Sequence changes in a minibinder against CsgB

A site made of exposed β-strands poses a particular chemical problem. Its backbone amides and carbonyls are already solvated by water, so a binder must replace those hydrogen bonds in the proper register while also covering side chains that range from greasy to charged. The site here lies at the C-terminus of the curli production assembly protein CsgB from Stutzerimonas urumqiensis. All structures and binding outcomes that follow come from computation, and none is an experimental measurement.

Target sequence: MGLPSLCSTLRCACLSLCLLGQPLLAADLLAADLLDNADLAPAPAVLSLPAQLQTIQAYAAGVLQLGQDNEAAITQTGADQLAYILQNGTAQQAFILQQGAYNTALIEQIGTGNLAAISQIGSGNDAAIHQHGDYNSATIEQLGDGLSSTVIQYGNGQTVEVIQHR

Starting binder, 68 residues: GRFILRVPGYDPDYELIVERTYKNGTTEDIEFDREEYDPDTDTYYYYLDDDDDDDIDIDTVTIRPKNQ

Modelled complex:
Amino acid sequence: MGLPSLCSTLRCACLSLCLLGQPLLAADLLAADLLDNADLAPAPAVLSLPAQLQTIQAYAAGVLQLGQDNEAAITQTGADQLAYILQNGTAQQAFILQQGAYNTALIEQIGTGNLAAISQIGSGNDAAIHQHGDYNSATIEQLGDGLSSTVIQYGNGQTVEVIQHR
Amino acid sequence: GRFILRVPGYDPDYELIVERTYKNGTTEDIEFDREEYDPDTDTYYYYLDDDDDDDIDIDTVTIRPKNQ
Repeated sequence: MGLPSLCSTLRCACLSLCLLGQPLLAADLLAADLLDNADLAPAPAVLSLPAQLQTIQAYAAGVLQLGQDNEAAITQTGADQLAYILQNGTAQQAFILQQGAYNTALIEQIGTGNLAAISQIGSGNDAAIHQHGDYNSATIEQLGDGLSSTVIQYGNGQTVEVIQHR
Repeated sequence: GRFILRVPGYDPDYELIVERTYKNGTTEDIEFDREEYDPDTDTYYYYLDDDDDDDIDIDTVTIRPKNQ
């Protein structure tokens, strides 16, 4: 029954300023850090006690959005995951889902209306999507261990899906 | 392992380049084991089975206008 931990793993992404080059290092830490869970858990029991002692580790997620109407979401479950989304432009959508350990994902979108999604389930997987142009769509799905792919799109209106299973 | 590349609505004025880079830095084009086209969905599928070479670093899929 773990009661507590329900949140921290899922939320770290929303907003980061992160990479914060933070305006300030305010010690309040709500950073993209899991403990921004102030609403979620903090106070008390961050979580199921004993097993959580090591939970504070390295989730790293960052989102930088320049322009208007861009949407991004990162969901990380597990340990030692790394995810970055950079959107420069308008009306772009980027989604990263990581479950497992040691997965790395990067999405870079420059332009208008692009859609990108990365799903990594397993360990040690590496994925990147770069979209430069308008209304392109790209998806990478990795299920397994040690998988690595990059998708690069230039132009407009192109769709590519990569599926790797091991 | 299995690698599937799915390209719906592929515009022939674009080129699709799929490259494999190895840990020693060399890169070569991937030759897929099978290619299929589904006319009902206007989708090209490219398959590569048994992809377990430990020397592989990363596979890169690029689609861009024929230039031009």

The target offers two strands, Leu147 to Tyr154 and Gln158 to His165, joined by a turn and followed by the terminal Arg166. In the starting model, the binder's first strand pairs with the second of these through backbone hydrogen bonds from Arg2, Ile4 and Arg6. Its sixth strand pairs with the other through Asp59, Val61 and Ile63. Binder Tyr14 rests on the target's turn, and binder Asp51 and Asp52 reach Arg166. Each step mutates the current lead, initially this starting design, and is compared with it.

In the first step, the complex carrying V7P is predicted to be far less stable than that of the current lead. Val7, in the binder's first strand, only grazes target Thr159, and with proline the model finds no reliable binding mode. The lost contact seems too small to account for this. Proline lacks an amide hydrogen and restricts the backbone, so it may distort the strand beside Arg6, which pairs with target Glu161. Val7 is retained.

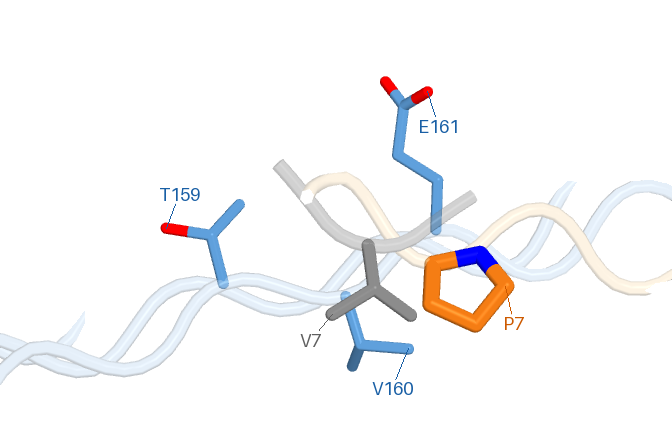
V7P is shown near target Thr159, Val160 and Glu161, with the old side chain in gray, the new one in orange and target residues in blue. Here and below, any dashes link polar atoms that lie close in one sampled model; the text follows the consensus of the predictions, so the two can differ.

It would seem that D50L leaves predicted affinity for the target higher. Asp50, in the binder's fifth strand, has no consistent contact with the target, whereas leucine lightly touches target Leu147, Gln164, His165 and Arg166. A nonpolar side chain may shelter a little of the surface where the two target strands end, and it also removes one charge from a run of seven aspartates. Either could contribute, although the new contacts are faint. This variant becomes the current lead.

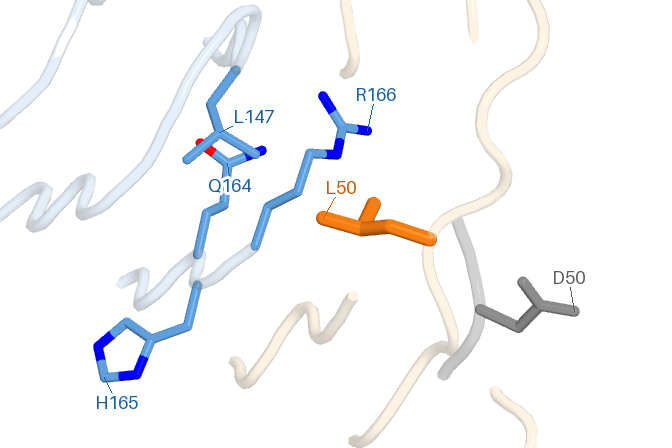
D50L is shown with target Leu147, Gln164, His165 and Arg166, the old binder being laid onto the new pose.

I63H/R64D appears to impair modelled binding severely. In the lead, binder Ile63 forms backbone hydrogen bonds with target Ile152 and Tyr154 and rests against Gln158 and Val160, while binder Arg64 lies on Tyr154. The double mutant cannot be placed with confidence. Histidine brings a polar ring to a position suited to an aliphatic group, and aspartate is both too short to cover a tyrosine as arginine does and a poor strand former. Either mutation could be responsible, and both are discarded.

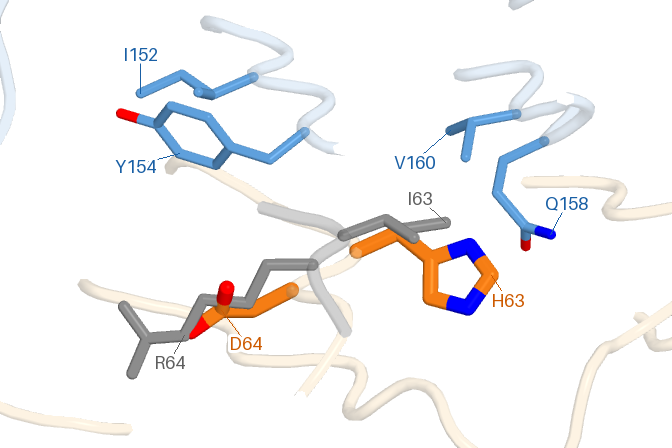
I63H/R64D is laid onto the earlier design's pose, with target Ile152, Tyr154, Gln158 and Val160.

For D11E, the computed effect on the interaction is strongly unfavorable. Position 11 sits in a binder loop, and aspartate and glutamate alike merely brush target Gln158. Elsewhere, binder Val61 loses its packing against target Val151. The charge is unchanged, and these contacts do not explain so large a penalty. The shorter aspartate may help to shape the loop leading to Tyr14, but that is conjecture. The lead keeps Asp11.

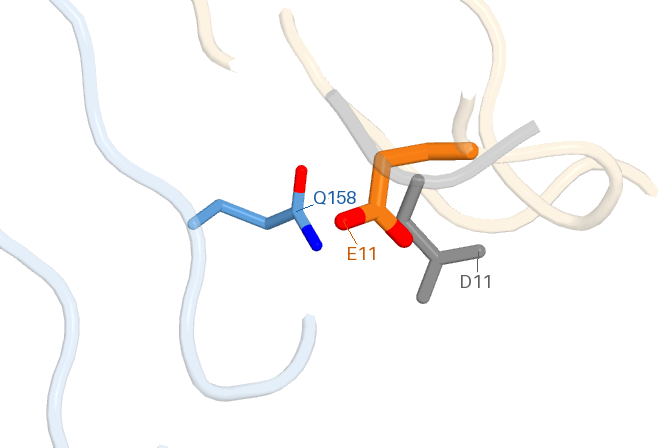
D11E is shown beside target Gln158.

With F3K, predicted binding deteriorates sharply relative to the current lead. Phe3, in the binder's first strand, lays its ring against target Val162 and Gln164, and the lysine variant yields no dependable model of the complex. A flexible chain ending in a charge is probably a poor substitute for a broad nonpolar face over a valine, particularly between two binder residues that pair with the target backbone. The mutation is not kept.

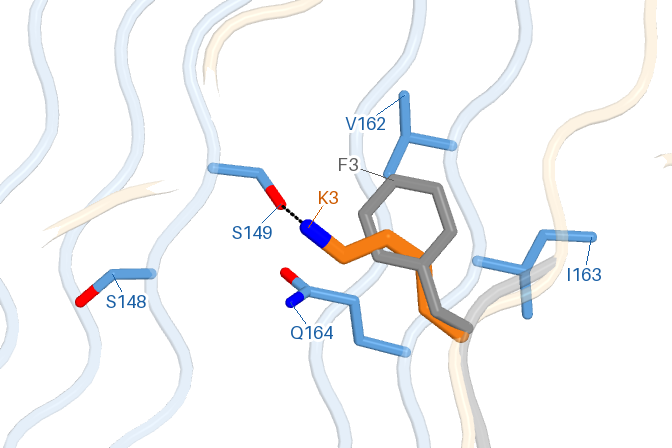
F3K is shown with target Ser148, Ser149, Val162, Ile163 and Gln164.

F3L likely makes the design a much looser binder than the current lead, according to the prediction. Where phenylalanine sits firmly on target Val162 and Gln164, leucine makes only glancing contact with those residues and Ile163. The packing of binder Val61 on target Val151 is also lost. Taken with the lysine result, this suggests that hydrophobicity alone is insufficient at position 3, and that the size and flat shape of the ring matter. Phe3 stays.

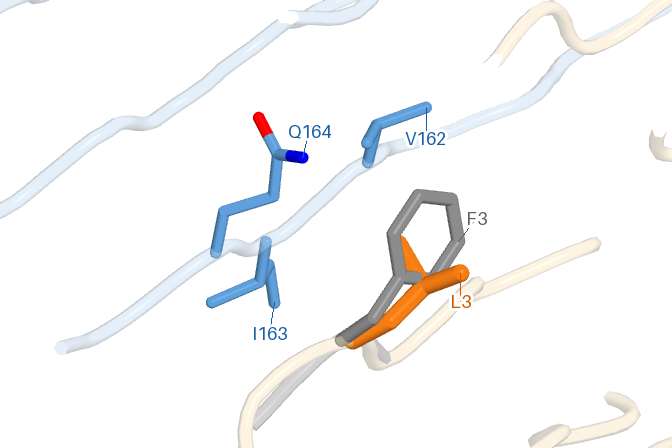
F3L is shown with target Val162, Ile163 and Gln164.

Carrying R2E, the modelled complex appears more stable than that of the current lead. Position 2, at the start of the binder's first strand, makes the same backbone hydrogen bonding with target His165 before and after. A plausible explanation is electrostatic: the target chain ends in His165 and Arg166, a neighborhood that should suit a carboxylate better than another arginine, although no new salt bridge is seen. The Val61 contact with target Val151 disappears here too, so its loss alone is unlikely to explain the results for D11E and F3L. R2E joins D50L in the current lead.

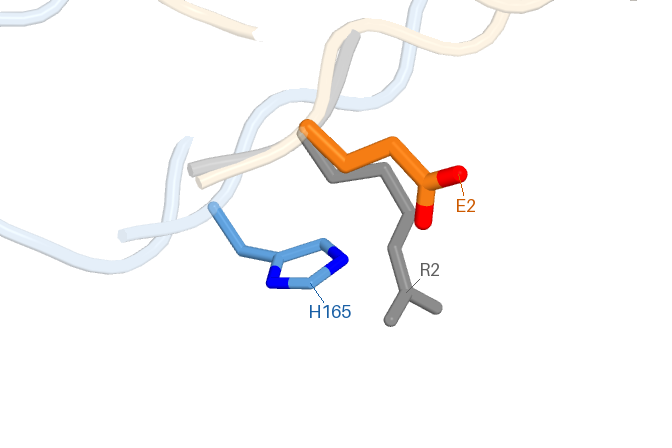
R2E is shown beside target His165.

Y14E would seem to leave computed affinity far lower. Tyr14, in the binder's second strand, covers target Gly155 and Gln158 and hydrogen bonds to the backbone of Asn156. With glutamate, no trustworthy binding mode emerges. Glycine leaves the backbone of the turn exposed, and tyrosine can lie flat on it while offering a hydroxyl. Glutamate has neither the ring nor the ability to donate a side-chain hydrogen bond, which probably explains the result. The lead is unchanged.

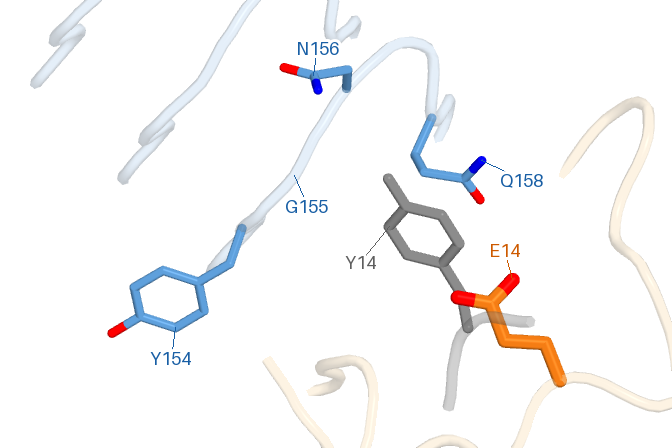
Y14E is laid onto the earlier design's pose, with target Tyr154, Gly155, Asn156 and Gln158.

L5F/I63L appears to weaken predicted binding greatly. In the lead, binder Leu5 in the first strand lightly touches target Val160, Glu161 and Val162. Binder Ile63 pairs with the backbone of Ile152 and Tyr154 and contacts Gln153, Gln158 and Val160. The variant has no well-defined position on the target. Both residues lie near Val160, so a larger ring and a differently branched chain might crowd that region, but this step cannot separate their effects. The pair is set aside.

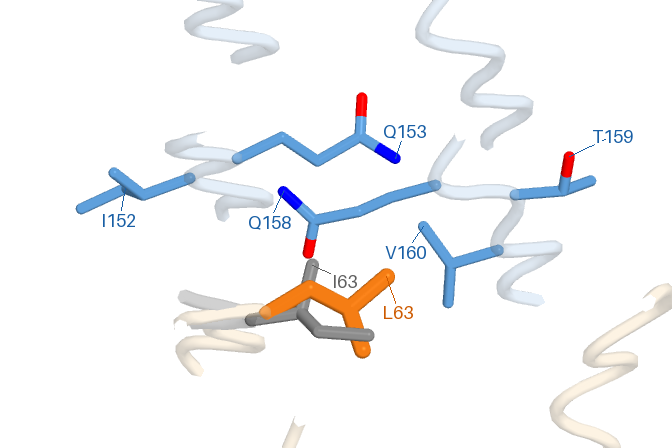
The I63L mutation of this pair is shown with target Ile152, Gln153, Gln158, Thr159 and Val160.

For I58V/I63L, the predicted effect is favorable. At binder position 58, in the sixth strand, valine rests on target Ser148 and Ser149 as isoleucine does. Leu63 preserves the backbone bonds to Ile152 and Tyr154 and the packing on Gln158 and Val160, but no longer packs against Gln153. Both mutations conserve aliphatic character and may refine the fit, though the contacts reveal no clear source for the gain and neither can be credited alone. Since Leu63 is tolerated here, suspicion for the previous step falls on Phe5, alone or in combination with it. Both I58V and I63L enter the current lead.

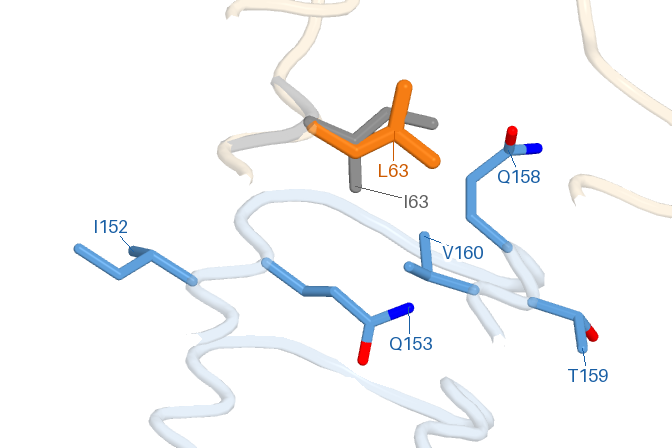
The I63L mutation, here paired with I58V, is shown with target Ile152, Gln153, Gln158, Thr159 and Val160.

With D57L, computed binding holds about steady against the current lead. Position 57, at the start of the binder's sixth strand, hydrogen bonds to target Ser148 through its backbone, and leucine does so just as aspartate does. A main-chain interaction can survive a change from charged to nonpolar, which probably accounts for the indifference. The lead keeps Asp57.

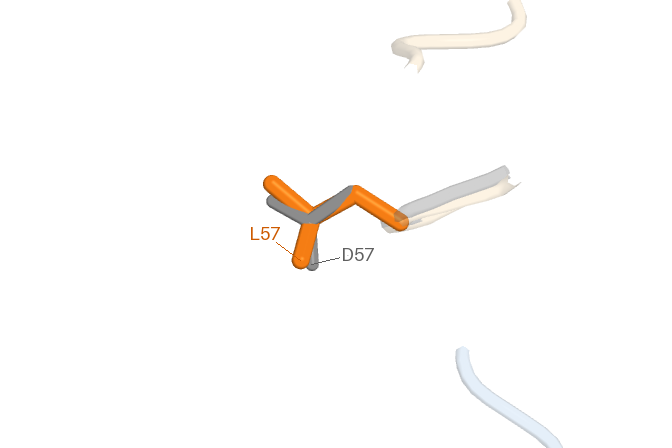
D57L is shown with no target residue close enough to be drawn.

Y10L is expected to make the binder neither appreciably tighter nor looser. Both side chains at this binder loop position only skim target Gln158. The neighboring Asp11 gains a backbone hydrogen bond to Gln158, with no evident net benefit. Unlike the rings at positions 3 and 14, this one covers little of the target and seems dispensable. The mutation is not adopted.

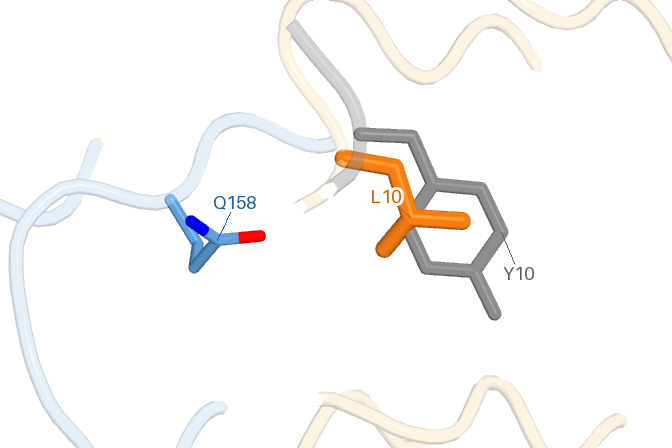
Y10L is shown beside target Gln158.

Carrying D51E/D57L, the complex is modelled as about as stable as that of the current lead. Binder Asp51, in a loop, is by now only in marginal contact with target Arg166, and Glu51 forms a backbone hydrogen bond to that residue. Leu57 again maintains the bond to target Ser148. An added hydrogen bond to a chain terminus, which is likely to be mobile and well solvated, may be worth little. Neither mutation is carried forward.

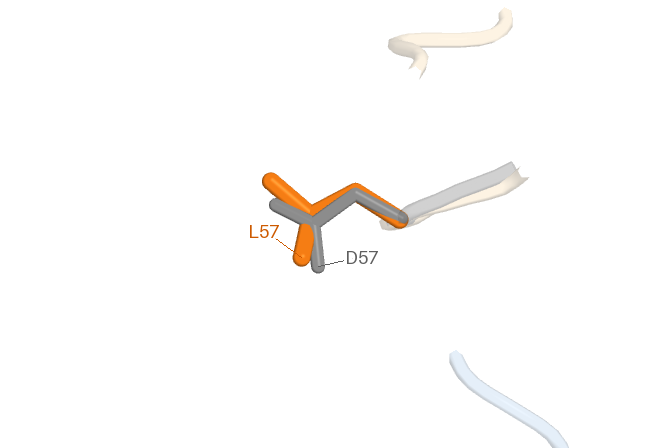
The D57L mutation of this pair is shown with no target residue close enough to be drawn.

D51E alone would seem to leave predicted affinity about where it was. This time glutamate, like aspartate, only grazes target Arg166, and the hydrogen bond of the preceding step is absent. The similar outcome with and without that bond suggests that it contributes little, and that the two acids are interchangeable in this loop. Asp51 remains.

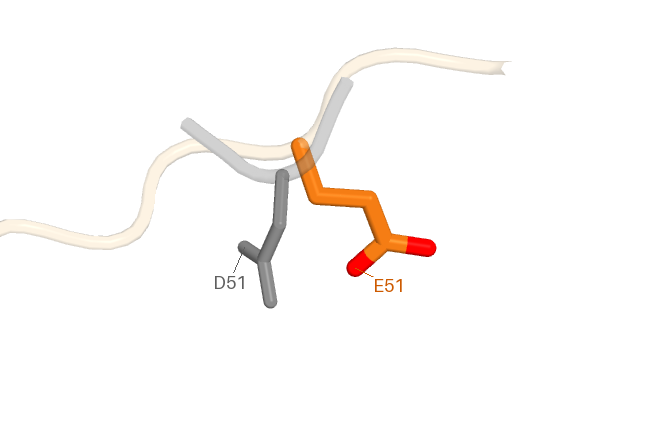
D51E is shown with no target residue close enough to be drawn.

E2Q appears to impair computed binding. Glutamine at binder position 2 preserves the backbone pairing with target His165 and is nearly the same size as glutamate, so the main difference is the loss of charge. Glutamate is thus preferred over both a positive and a neutral residue, which supports the inference that a negative charge is useful near target His165 and Arg166. The lead retains Glu2.

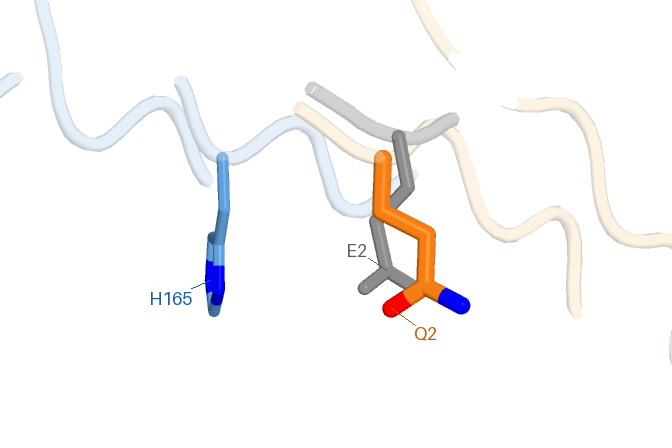
E2Q is shown beside target His165.

For D57E, the model indicates essentially no effect. The longer acid keeps the binder's backbone hydrogen bond to target Ser148. Aspartate, leucine and glutamate all behave similarly at position 57, consistent with a side chain that has little to do with the target. The current lead stands.

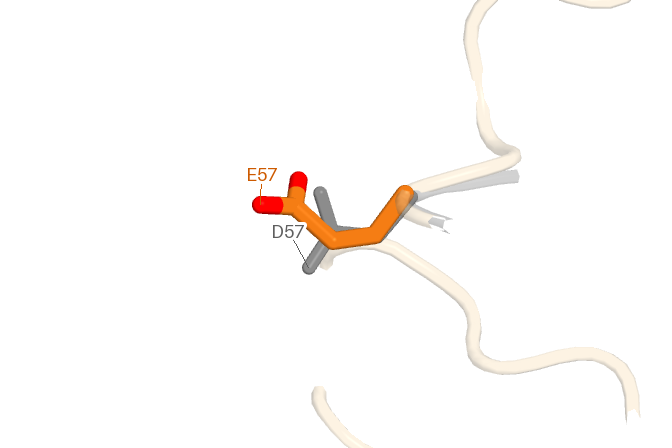
D57E is shown with no target residue close enough to be drawn.

With Y10L/Y44W, predicted binding stays roughly level with the current lead. Binder Leu10 again brushes target Gln158, and Asp11 again gains its backbone hydrogen bond to that residue. Position 44, in the binder's fifth strand, has no persistent target contact as either tyrosine or tryptophan, so the larger ring presumably has nothing extra to bury at the interface. Neither mutation is kept.

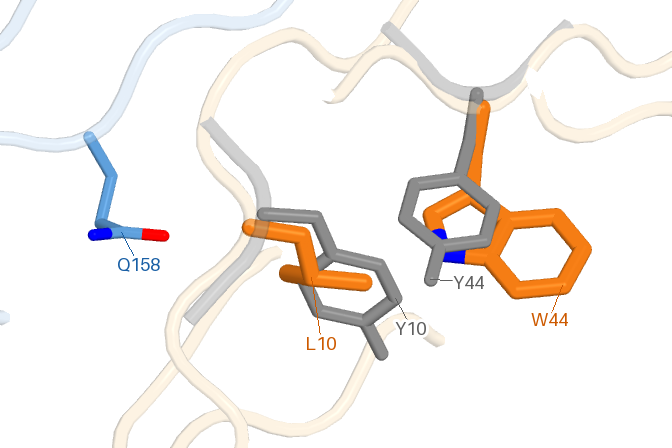
Y10L/Y44W is shown with target Gln158.

The best design overall carries R2E/D50L/I58V/I63L. It is predicted to bind far better than the starting design, and its interface is modelled with confidence.

Final sequence: GEFILRVPGYDPDYELIVERTYKNGTTEDIEFDREEYDPDTDTYYYYLDLDDDDDIDVDTVTLRPKNQ

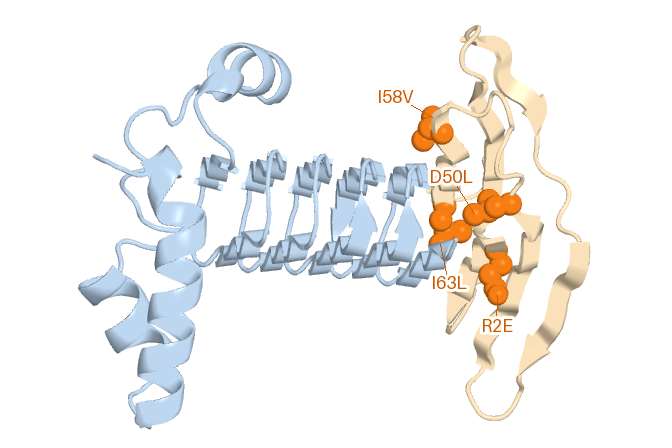
The whole final complex is shown with the target in pale blue, the binder in pale orange and the side chains that differ from the start as orange spheres.

The predictions favor a binder that pairs with both target strands. Binder positions 2, 4 and 6 bond to the backbone of target His165, Ile163 and Glu161, with Arg6 adding a salt bridge to Glu161. Positions 59, 61 and 63 do the same along target Ser148, Thr150, Ile152 and Tyr154. On this framework, the preferred side chains are phenylalanine at 3 over target Val162 and Gln164, tyrosine at 14 over the turn, and an acid at 2 near the target's C-terminus. Leucine is favored over aspartate at 50, as is the aliphatic pair Val58 and Leu63, with Arg64 retained against target Tyr154.

The models argue against proline at 7, replacing the rings at 3 and 14 with the smaller or charged residues tried, and lengthening Asp11. They also disfavor the pairs I63H/R64D and L5F/I63L. Positions 10, 44, 51 and 57 accept the substitutions tested, with no predicted gain in binding.